Client: What surface of the target does my antibody Fv cover?

Consultant: A patch of strands and loops, rich in arginine, on a heparinase II/III-like C-terminal domain-containing protein from Caulobacteraceae. All the structures and binding outcomes I describe come from computation, not measurement.

Client: Here is the target sequence: MAIRFHLAPNVRATIARDQRSVLIQGPTTPAWWLRNDAAEVAIEHSVHYEDGLPRQTSQVVLRARAPAGAGARIRWKLAQVPPQA

And the starting design: VH: EVQLVESGGGLIQPGGSLRLSCAASGLTVSDYFMHWVRQAPGKGLEWVSVLINTGNTYYADSVKGRFTISRNNSKNTLYLQMNSLRAEDTAIYYCARGKNLGLDSWGQGTLVTVSS VL: DIQMTQSPSSVSASVGDRVTITCRASQGIDFELAWYQQKPGKAPQLLIYATDKLASGVPPRFSGSGSGTDFTLTITSLQPEDFASYYCQQDGGDPAVTFGGGTKVEIK

Modelled complex:
Amino acid sequence: MAIRFHLAPNVRATIARDQRSVLIQGPTTPAWWLRNDAAEVAIEHSVHYEDGLPRQTSQVVLRARAPAGAGARIRWKLAQVPPQA
Amino acid sequence: EVQLVESGGGLIQPGGSLRLSCAASGLTVSDYFMHWVRQAPGKGLEWVSVLINTGNTYYADSVKGRFTISRNNSKNTLYLQMNSLRAEDTAIYYCARGKNLGLDSWGQGTLVTVSS
Amino acid sequence: DIQMTQSPSSVSASVGDRVTITCRASQGIDFELAWYQQKPGKAPQLLIYATDKLASGVPPRFSGSGSGTDFTLTITSLQPEDFASYYCQQDGGDPAVTFGGGTKVEIK
């Protein structure tokens, strides 16, 4: 019941305290919002790369709460942060 | 308990200026998207402006260039500076907190009347 | 800007009736649609967020559905406290927010 977004090593993620948006920033590109309806959002270390090549990265983890009689669902989208008005 | 209290509304002539305040308790305004939403008497809701937690500001086309949203973090207060006021700016102005893909906390509003 | 077309503008209904209110977005907004209830003389209150998630304390007779551009609020058994105005709101792309024109639910 979790969706994991593995980030490239020089990409940063910052959780907005409203927990609906995660700011994702690379070194040179426009920033992005990861908008979501998850019950919990966390930034975790990225665990081992499958094929035997472990990488030290970060991941954004979206978790669902236990469902009321139906399967868990998490919706998300990436939206580019608009330029300052 | 979250509480948002608007103030600074009143009667003003067209072309005048007014500054609205929204004092917050139970939340830190810099942590959230903070909005102004207005409602003309007998009419629907109209979004006015947002200040997002990164400090960026965005405005409805109807107020762009005339209104400025800001905050003072040490006073935990959101502001709306309204310049070049017009009769169509007459409304109750609400401040609201964005959380969970919605505006989940609202003040009770402050009335602005723009009339000759 | 994304325009929200809400219908009907008003509905007359009796206690116990099923009421359906619709919103259409001028472009896709995925799941980022909220519903608000406003009683006379009061501030709006969040009713539903993310299309179909009930806000805290909202009774289960309220439900939301839809996706993309077409969204629906349903009240399955109207109660006396449900006579109010209802607004949809897109929260879907840029930080700009747009409300529908509103629906007044009146006692018949």
């Amino acid at each position: 019941m979790a969706i994991r977004f593995h980030l490239a090593p020089n990409v940063r993620a910052t959780i907005a305290r409203d927990q609906r948006s995660v700011l994702i920033q690379g070194p040179t590109t426009p920033a992005w919002w990861l908008r979501n309806d998850a019950a919990e959002v966390a930034i975790e270390h990225s665990v081992h790369y499958e094929d035997g090549l472990p990488r030290q990265t970060s991941q954004v983890v979206l978790r669902a709460r236990a469902p009321a009689g139906a399967g868990a669902r998490i919706r998300w989208k990436l939206a580019q942060v608009p330029p300052q008005a | 308990e979250v509480q948002l209290v608007e103030s600074g509304g009143g009667l003003i002539q067209p072309g005048g200026s007014l500054r609205l305040s929204c004092a917050a308790s139970g939340l830190t305004v810099s942590d959230y998207f903070m909005h102004w939403v207005r409602q003309a008497p007998g009419k629907g809701l109209e979004w006015v402006s947002v200040l997002i937690n990164t400090g960026n500001t965005y405005y409805a086309d109807s107020v762009k260039g005339r209104f400025t949203i800001s905050r003072n973090n040490s006073k935990n207060t959101l502001y709306l500076q309204m310049n070049s006021l017009r009769a169509e700016d007459t409304a109750i102005y609400y401040c609201a907190r964005g959380k969970n893909l919605g505006l989940d906390s609202w003040g009770q509003g402050t009335l602005v009347t723009v009339s000759s | 800007d994304i325009q929200m077309t809400q219908s009907p503008s008003s509905v007359s209904a009796s206690v116990g009736d099923r009421v359906t209110i619709t919103c259409r977005a001028s472009q896709g907004i995925d799941f980022e649609l909220a519903w608000y209830q406003q009683k006379p003389g009061k501030a709006p209150q969040l009713l539903i967020y993310a299309t179909d998630k009930l806000a805290s304390g909202v009774p289960p007779r309220f439900s939301g559905s839809g996706s993309g551009t077409d969204f629906t609020l349903t009240i399955t058994s109207l109660q006396p406290e449900d006579f109010a105005s209802y607004y949809c709101q897109q929260d879907g792309g840029d930080p700009a927010v747009t409300f529908g024109g509103g629906t007044k639910v009146e006692i018949k």

Consultant: Numbering runs sequentially along each chain. Binder residues are marked VH or VL, and the rest are the target's. Each round is compared with the working design, the best so far.

Client: Round 1 has two replacements, D to Q at position 31 of VH and K to W at position 53 of VL. VH D31 forms a salt bridge with R17, and VL K53 hydrogen-bonds to the backbone of D37. Would binding differ?

Consultant: No, it is predicted to be essentially unchanged, so the starting design stays. VH Q31 hydrogen-bonds to R17, while VL W53 hydrogen-bonds to D37 and rests against R65. The new contacts may simply compensate for the old.

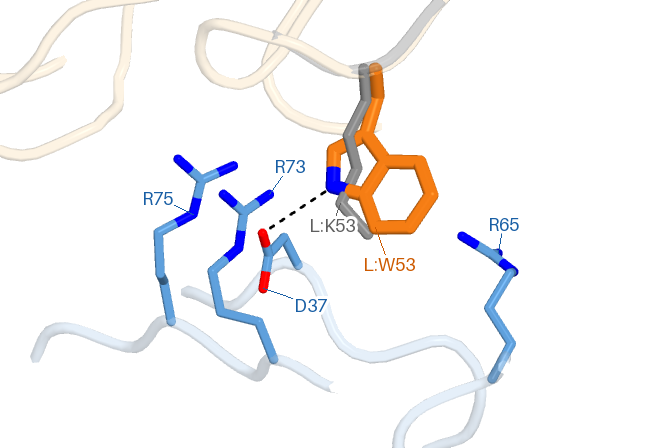
K to W at VL position 53 near D37, R65, R73 and R75, with the old side chain gray, the new one orange and target residues blue. Here and below, any dashes link polar atoms that lie close in one sampled model; the text goes by what most predictions agree on, which may be fewer bonds.

Client: Round 2 tries D to A at position 31 and F to I at position 33, both in VH. VH D31 pairs with R17, and VH F33 lies against the target's R20 and W33. The effect?

Consultant: Neutral, as modelled, and neither is kept. VH A31 still touches R17, but VH I33 has no lasting contact. Neither the salt bridge nor the ring seems essential in this design.

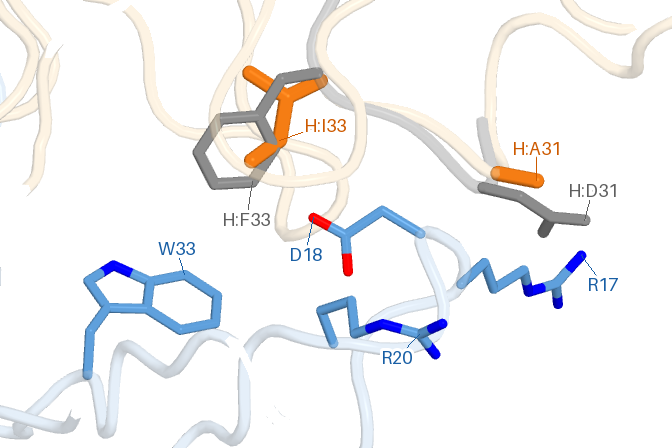
D to A at VH position 31 and F to I at VH position 33, with R17, D18, R20 and W33.

Client: Round 3 makes L to W at position 101 of VH and D to S at position 91 of VL. VH L101 touches R20 and D37, and VL D91 forms salt bridges with R20 and R35. Does it bind better?

Consultant: No, worse by prediction, and both are dropped. The complex has no reliable modelled arrangement, so I can't describe new contacts. Added bulk or lost charge could be responsible.

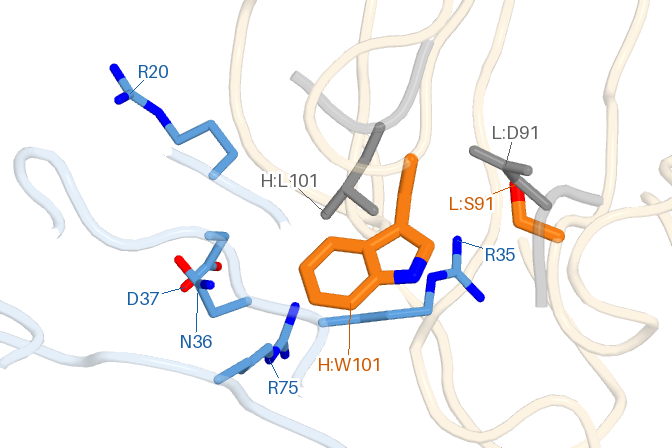
L to W at VH position 101 and D to S at VL position 91, with R20, R35, N36, D37 and R75.

Client: Round 4 is I to W at position 52 of VH, in CDR-H2, where isoleucine only grazes the target's W33. Does that impair binding?

Consultant: No, it improves predicted binding and becomes the working design. VH W52 lies against W33, V81 and P82, although VH N56 loses touch with Q84. The broad indole probably covers a hydrophobic patch that isoleucine hardly reaches.

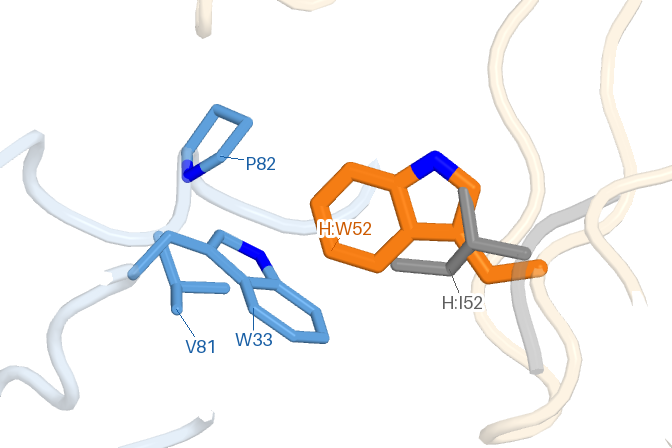
I to W at VH position 52, with W33, V81 and P82.

Client: Round 5 pairs W to L at position 52 of VH with Y to D at position 49 of VL. VH W52 spans that patch, and the framework residue VL Y49 brushes R20. Any difference?

Consultant: Yes, weaker binding is expected, so neither stays. VH L52 reaches only W33, VL D49 has no consistent partner, and VH T54 picks up L23. Losing V81 and P82 is a plausible cause, though the VL replacement may contribute.

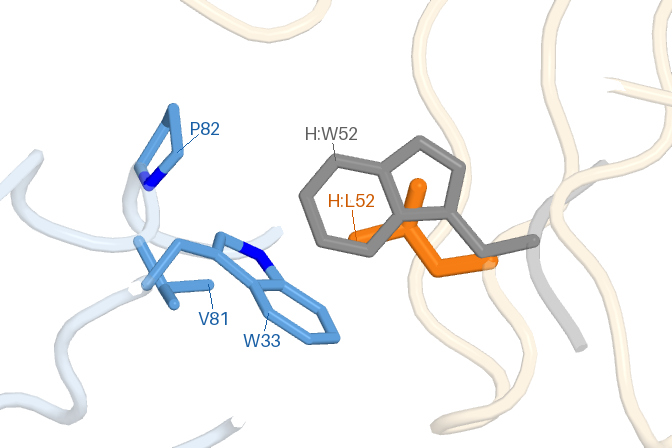
W to L at VH position 52, with W33, V81 and P82.

Client: Round 6 brings D to I at position 31 of VH and D to E at position 52 of VL. VH D31 pairs with R17, and VL D52, in CDR-L2, with R73 and R75. What's the effect?

Consultant: Negative in the prediction, and both are discarded. VH I31 touches R17 without a salt bridge. VL E52 keeps both arginines but comes close to D37, and VL K53 loses its backbone hydrogen bond there. Since VH position 31 tolerates other uncharged residues, I suspect repulsion between the longer acid and D37.

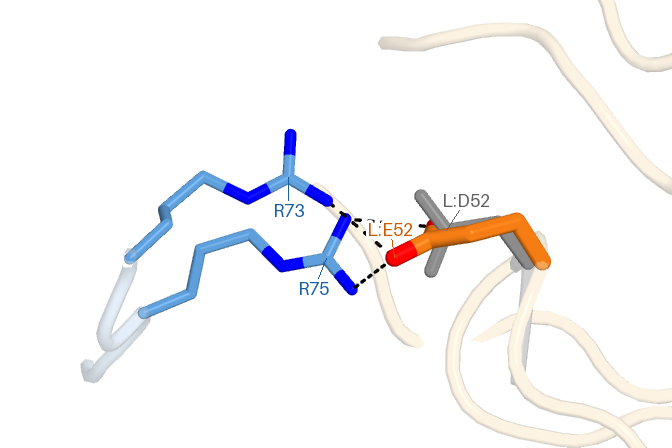
D to E at VL position 52, with R73 and R75.

Client: Round 7 is W to M at position 52 of VH alone, replacing the ring on W33, V81 and P82. Is binding better?

Consultant: No, it is computed to be worse, so tryptophan stays. VH M52 contacts only W33. Being hydrophobic is apparently insufficient here without the breadth to cover all three.

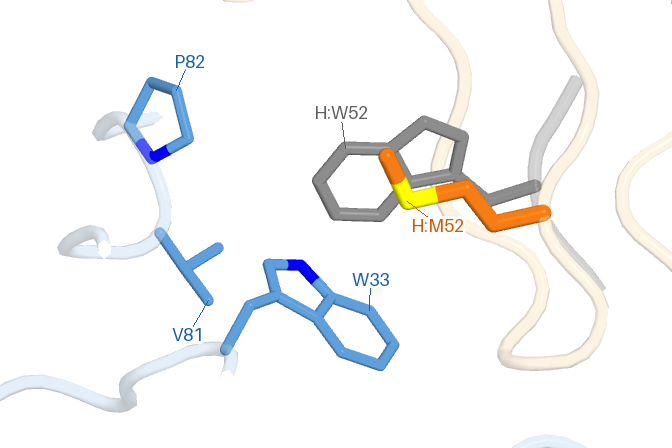
W to M at VH position 52, with W33, V81 and P82.

Client: Round 8 tries D to E at position 31 of VH and G to T at position 93 of VL. VH D31 pairs with R17, while VL G93 has no regular partner. Does binding suffer?

Consultant: No, predicted binding is left intact, and the working design stands. VH E31 preserves the salt bridge and VL T93 finds no partner either, so the interface changes little.

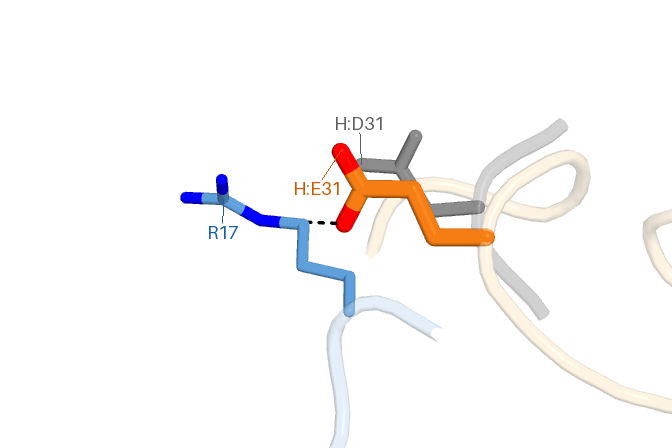
D to E at VH position 31, with R17.

Client: Round 9 makes W to I at position 52 and T to I at position 57, both in VH. VH W52 covers its patch, and VH T57 hydrogen-bonds to Q84 through backbone and side chain. Would it bind differently?

Consultant: Yes, more weakly in the model, and neither is kept. VH I52 touches only W33, and VH I57, lacking a hydroxyl, retains just the backbone bond. Undoing round 4 could explain this by itself.

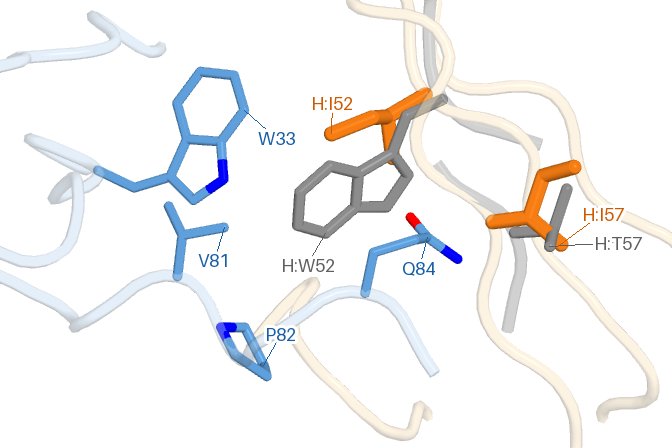
W to I at VH position 52 and T to I at VH position 57, with W33, V81, P82 and Q84.

Client: Round 10 combines N to F at position 53 of VH with K to Y at position 53 of VL. VH N53 skims A16 and R17. VL K53 now has a salt bridge with D37 as well as its backbone bond. In a word?

Consultant: Positive, by prediction, and both enter the working design. VH F53 settles against A16 and W33, and VL Y53 touches and hydrogen-bonds to D37. VH F33 gains S21, while VL E32 loses some contact with R35. Extra nonpolar cover around W33 may help, as may tyrosine's ring and hydroxyl, but their shares can't be separated.

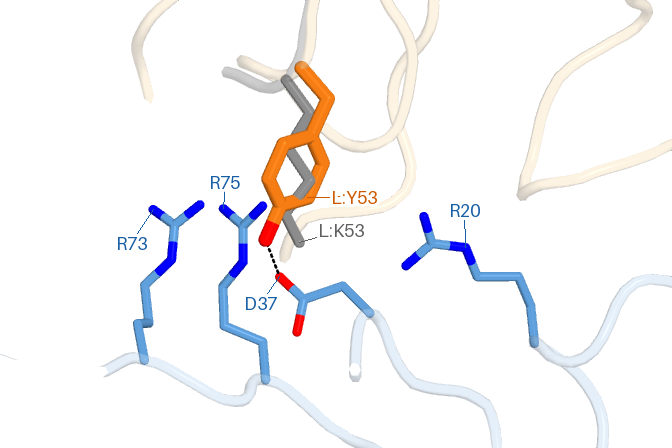
K to Y at VL position 53, with R20, D37, R73 and R75.

Client: Round 11 has F to M at position 33 and Y to I at position 58, both in VH. VH F33 touches the target's S21 and W33, and VH Y58 rests on P82 and hydrogen-bonds to its backbone. Does it bind better?

Consultant: No, the forecast is worse, so both go. VH M33 keeps only W33, VH I58 touches P82 without the hydrogen bond, and VL D30 loses some contact with K77. Either missing ring, or the missing hydroxyl, might matter.

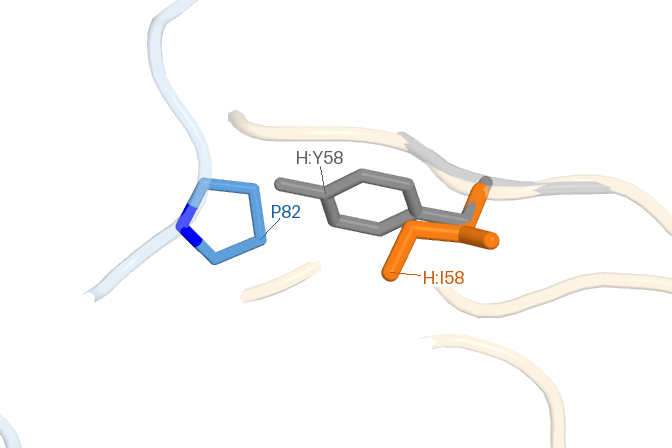
Y to I at VH position 58 beside P82, with the old binder laid onto the new pose.

Client: Round 12 takes the same VH residues, with the same contacts, through F to L at position 33 and Y to F at position 58. Is binding impaired?

Consultant: Yes, predicted binding is impaired, and neither is adopted. VH L33 has no persistent contact, VH F58 stays on P82 but cannot hydrogen-bond, and VL D30 again loosens from K77. A ring at VH position 58 doesn't rescue the pair, which points to the hydroxyl, VH F33 or both.

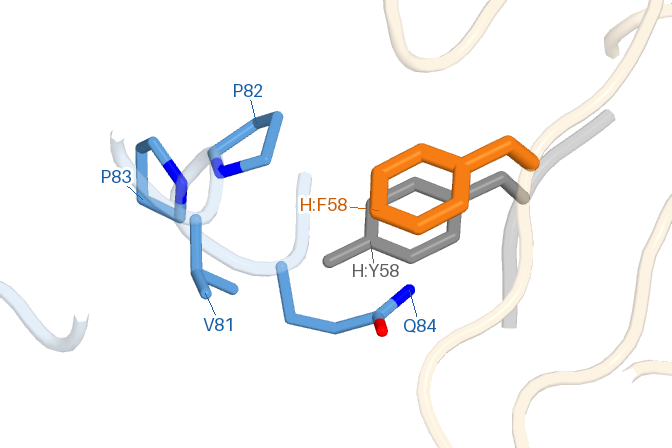
Y to F at VH position 58, with V81, P82, P83 and Q84.

Client: Round 13 is D to T at position 52 of VL, where aspartate bridges R73 and R75. Would that change binding?

Consultant: Yes, it is predicted to be far weaker, so aspartate stays. VL T52 scarcely reaches either arginine. VL E32 regains contact with R35, and VL D30 loosens from K77. As this replacement comes alone, it strongly suggests that the paired arginines need a negative charge.

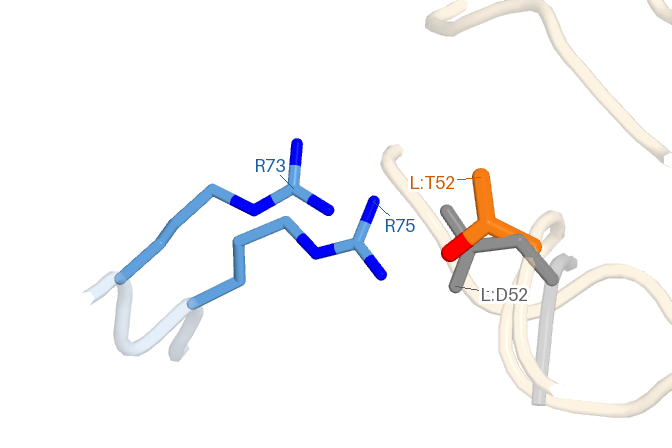
D to T at VL position 52, with R73 and R75.

Client: Round 14 makes F to D at position 31 and A to E at position 50, both in VL. VL F31 lies against N36, R75 and W76, and the backbone of VL A50 hydrogen-bonds to R75. The effect?

Consultant: Strongly negative, as computed, and both are rejected. No dependable pose emerges, so any reason is tentative. Losing the ring or crowding in a glutamate may outweigh any attraction to this basic surface.

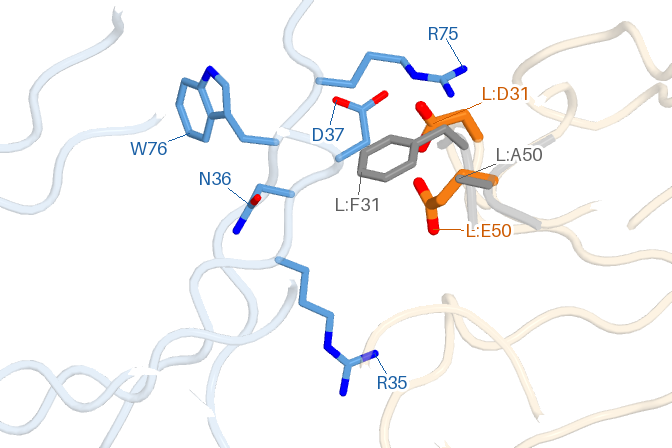
F to D at VL position 31 and A to E at VL position 50, laid onto the earlier design's pose, with R35, N36, D37, R75 and W76.

Client: Round 15 tries L to Q at position 101 of VH and Y to A at position 53 of VL. VH L101 touches R20, and VL Y53 hydrogen-bonds to D37. Is binding better?

Consultant: No, it is expected to be worse, so neither stays. VH Q101 hydrogen-bonds to the backbone of N36 instead, and VL A53 loses hold of the target. One new polar bond apparently can't make up for what both residues give up.

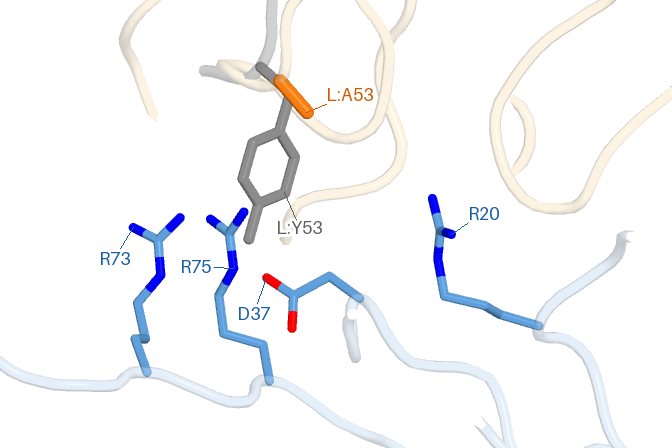
Y to A at VL position 53, with R20, D37, R73 and R75.

Client: Round 16 has K to F at position 99 of VH, in CDR-H3, and D to M at position 94 of VL, in CDR-L3. VH K99 rests against D18, and VL D94 just brushes R35. Does this impair binding?

Consultant: No, it improves modelled binding, and both join the working design. VH F99 still touches D18, VL M94 lies against W33 and R35, and VL E32 recovers contact with R35. Neither old charge was making a salt bridge, so nonpolar side chains may be easier to bury there. Either could supply the gain.

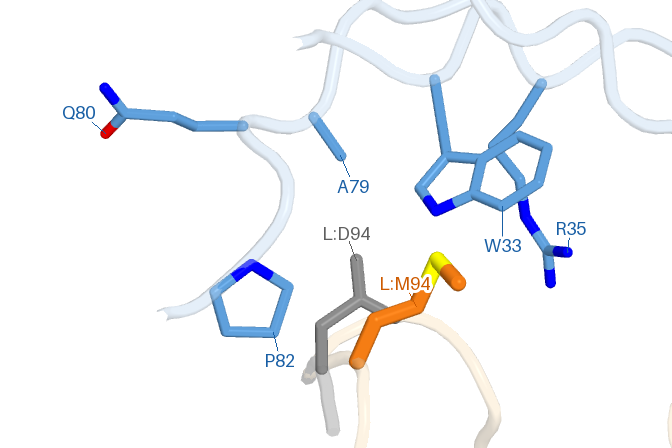
D to M at VL position 94, with W33, R35, A79, Q80 and P82.

Client: Round 17 pairs F to L at position 33 of VH with Y to L at position 53 of VL. VH F33 touches S21 and W33, and VL Y53 now hydrogen-bonds to both D37 and R73. Any difference?

Consultant: Yes, binding is predicted to weaken, and both are dropped. VH L33 keeps only W33, and VL L53 touches D37 with no hydrogen bonds. VL M94 shifts from R35 to P82, VH L101 gains R35, and VH N56 loses a hydrogen bond to Q84. The lost polar bonds or the smaller side chains could account for it.

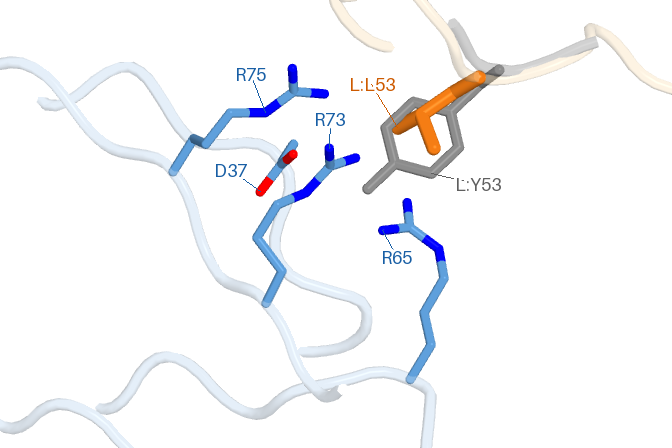
Y to L at VL position 53, with D37, R65, R73 and R75.

Client: Round 18 is L to F at position 103 of VH, where leucine has no steady hold on the target. In a word?

Consultant: Neutral, in the prediction, so leucine stays. VH F103 makes no lasting contact either, probably because it sits too far away.

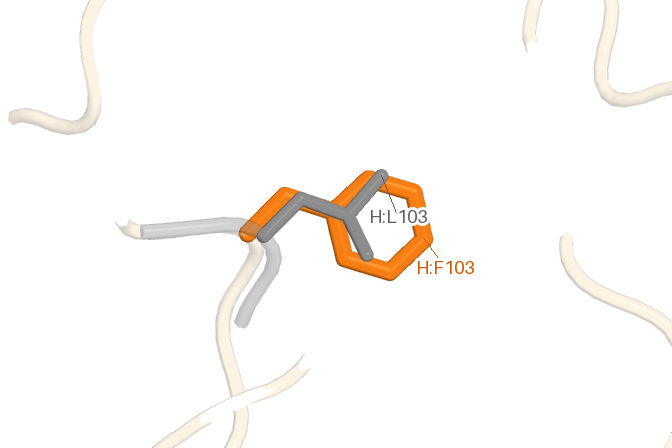
L to F at VH position 103, with no target residue close enough to draw.

Client: Which design comes out best overall?

Consultant: The one from round 16, carrying VH W52, F53 and F99 with VL Y53 and M94. It is predicted to bind far better than the start, with a confidently modelled interface. Its sequence is: VH: EVQLVESGGGLIQPGGSLRLSCAASGLTVSDYFMHWVRQAPGKGLEWVSVLWFTGNTYYADSVKGRFTISRNNSKNTLYLQMNSLRAEDTAIYYCARGFNLGLDSWGQGTLVTVSS VL: DIQMTQSPSSVSASVGDRVTITCRASQGIDFELAWYQQKPGKAPQLLIYATDYLASGVPPRFSGSGSGTDFTLTITSLQPEDFASYYCQQDGGMPAVTFGGGTKVEIK

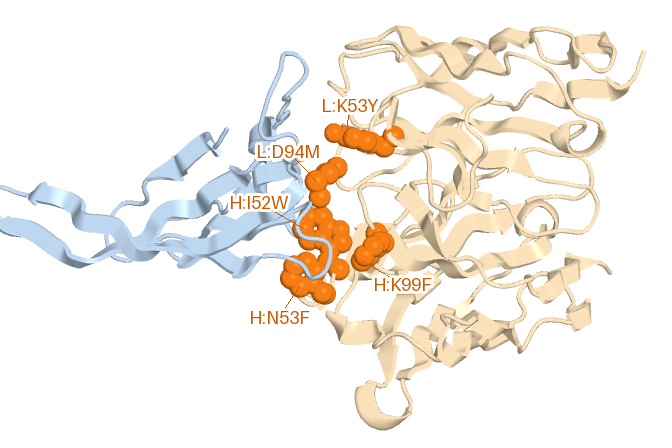
The whole final complex, with the target pale blue, the binder pale orange and side chains that differ from the start as orange spheres.

Client: So what does this target want from a binder?

Consultant: The predictions favor broad nonpolar cover around the target's W33 and well-placed acids facing its basic residues. The clearest cases are tryptophan at VH position 52, spanning W33, V81 and P82, and aspartate at VL position 52, bridging R73 and R75.

Paired replacements give less certain support to aromatics at VH F33, F53, Y58 and F99 and at VL F31, to nonpolar VH L101 and VL M94, to VL Y53 bonding with D37 and R73, and to VL D91 facing R35. VL D30 and E32 also pair with K77, though neither is tested. VH positions 31 and 103 and VL position 93 look tolerant.

The predictions argue against smaller aliphatic residues at VH position 52, removing or perhaps lengthening the acid at VL position 52, and adding acids at VL positions 31 and 50 together merely because the target is rich in arginine.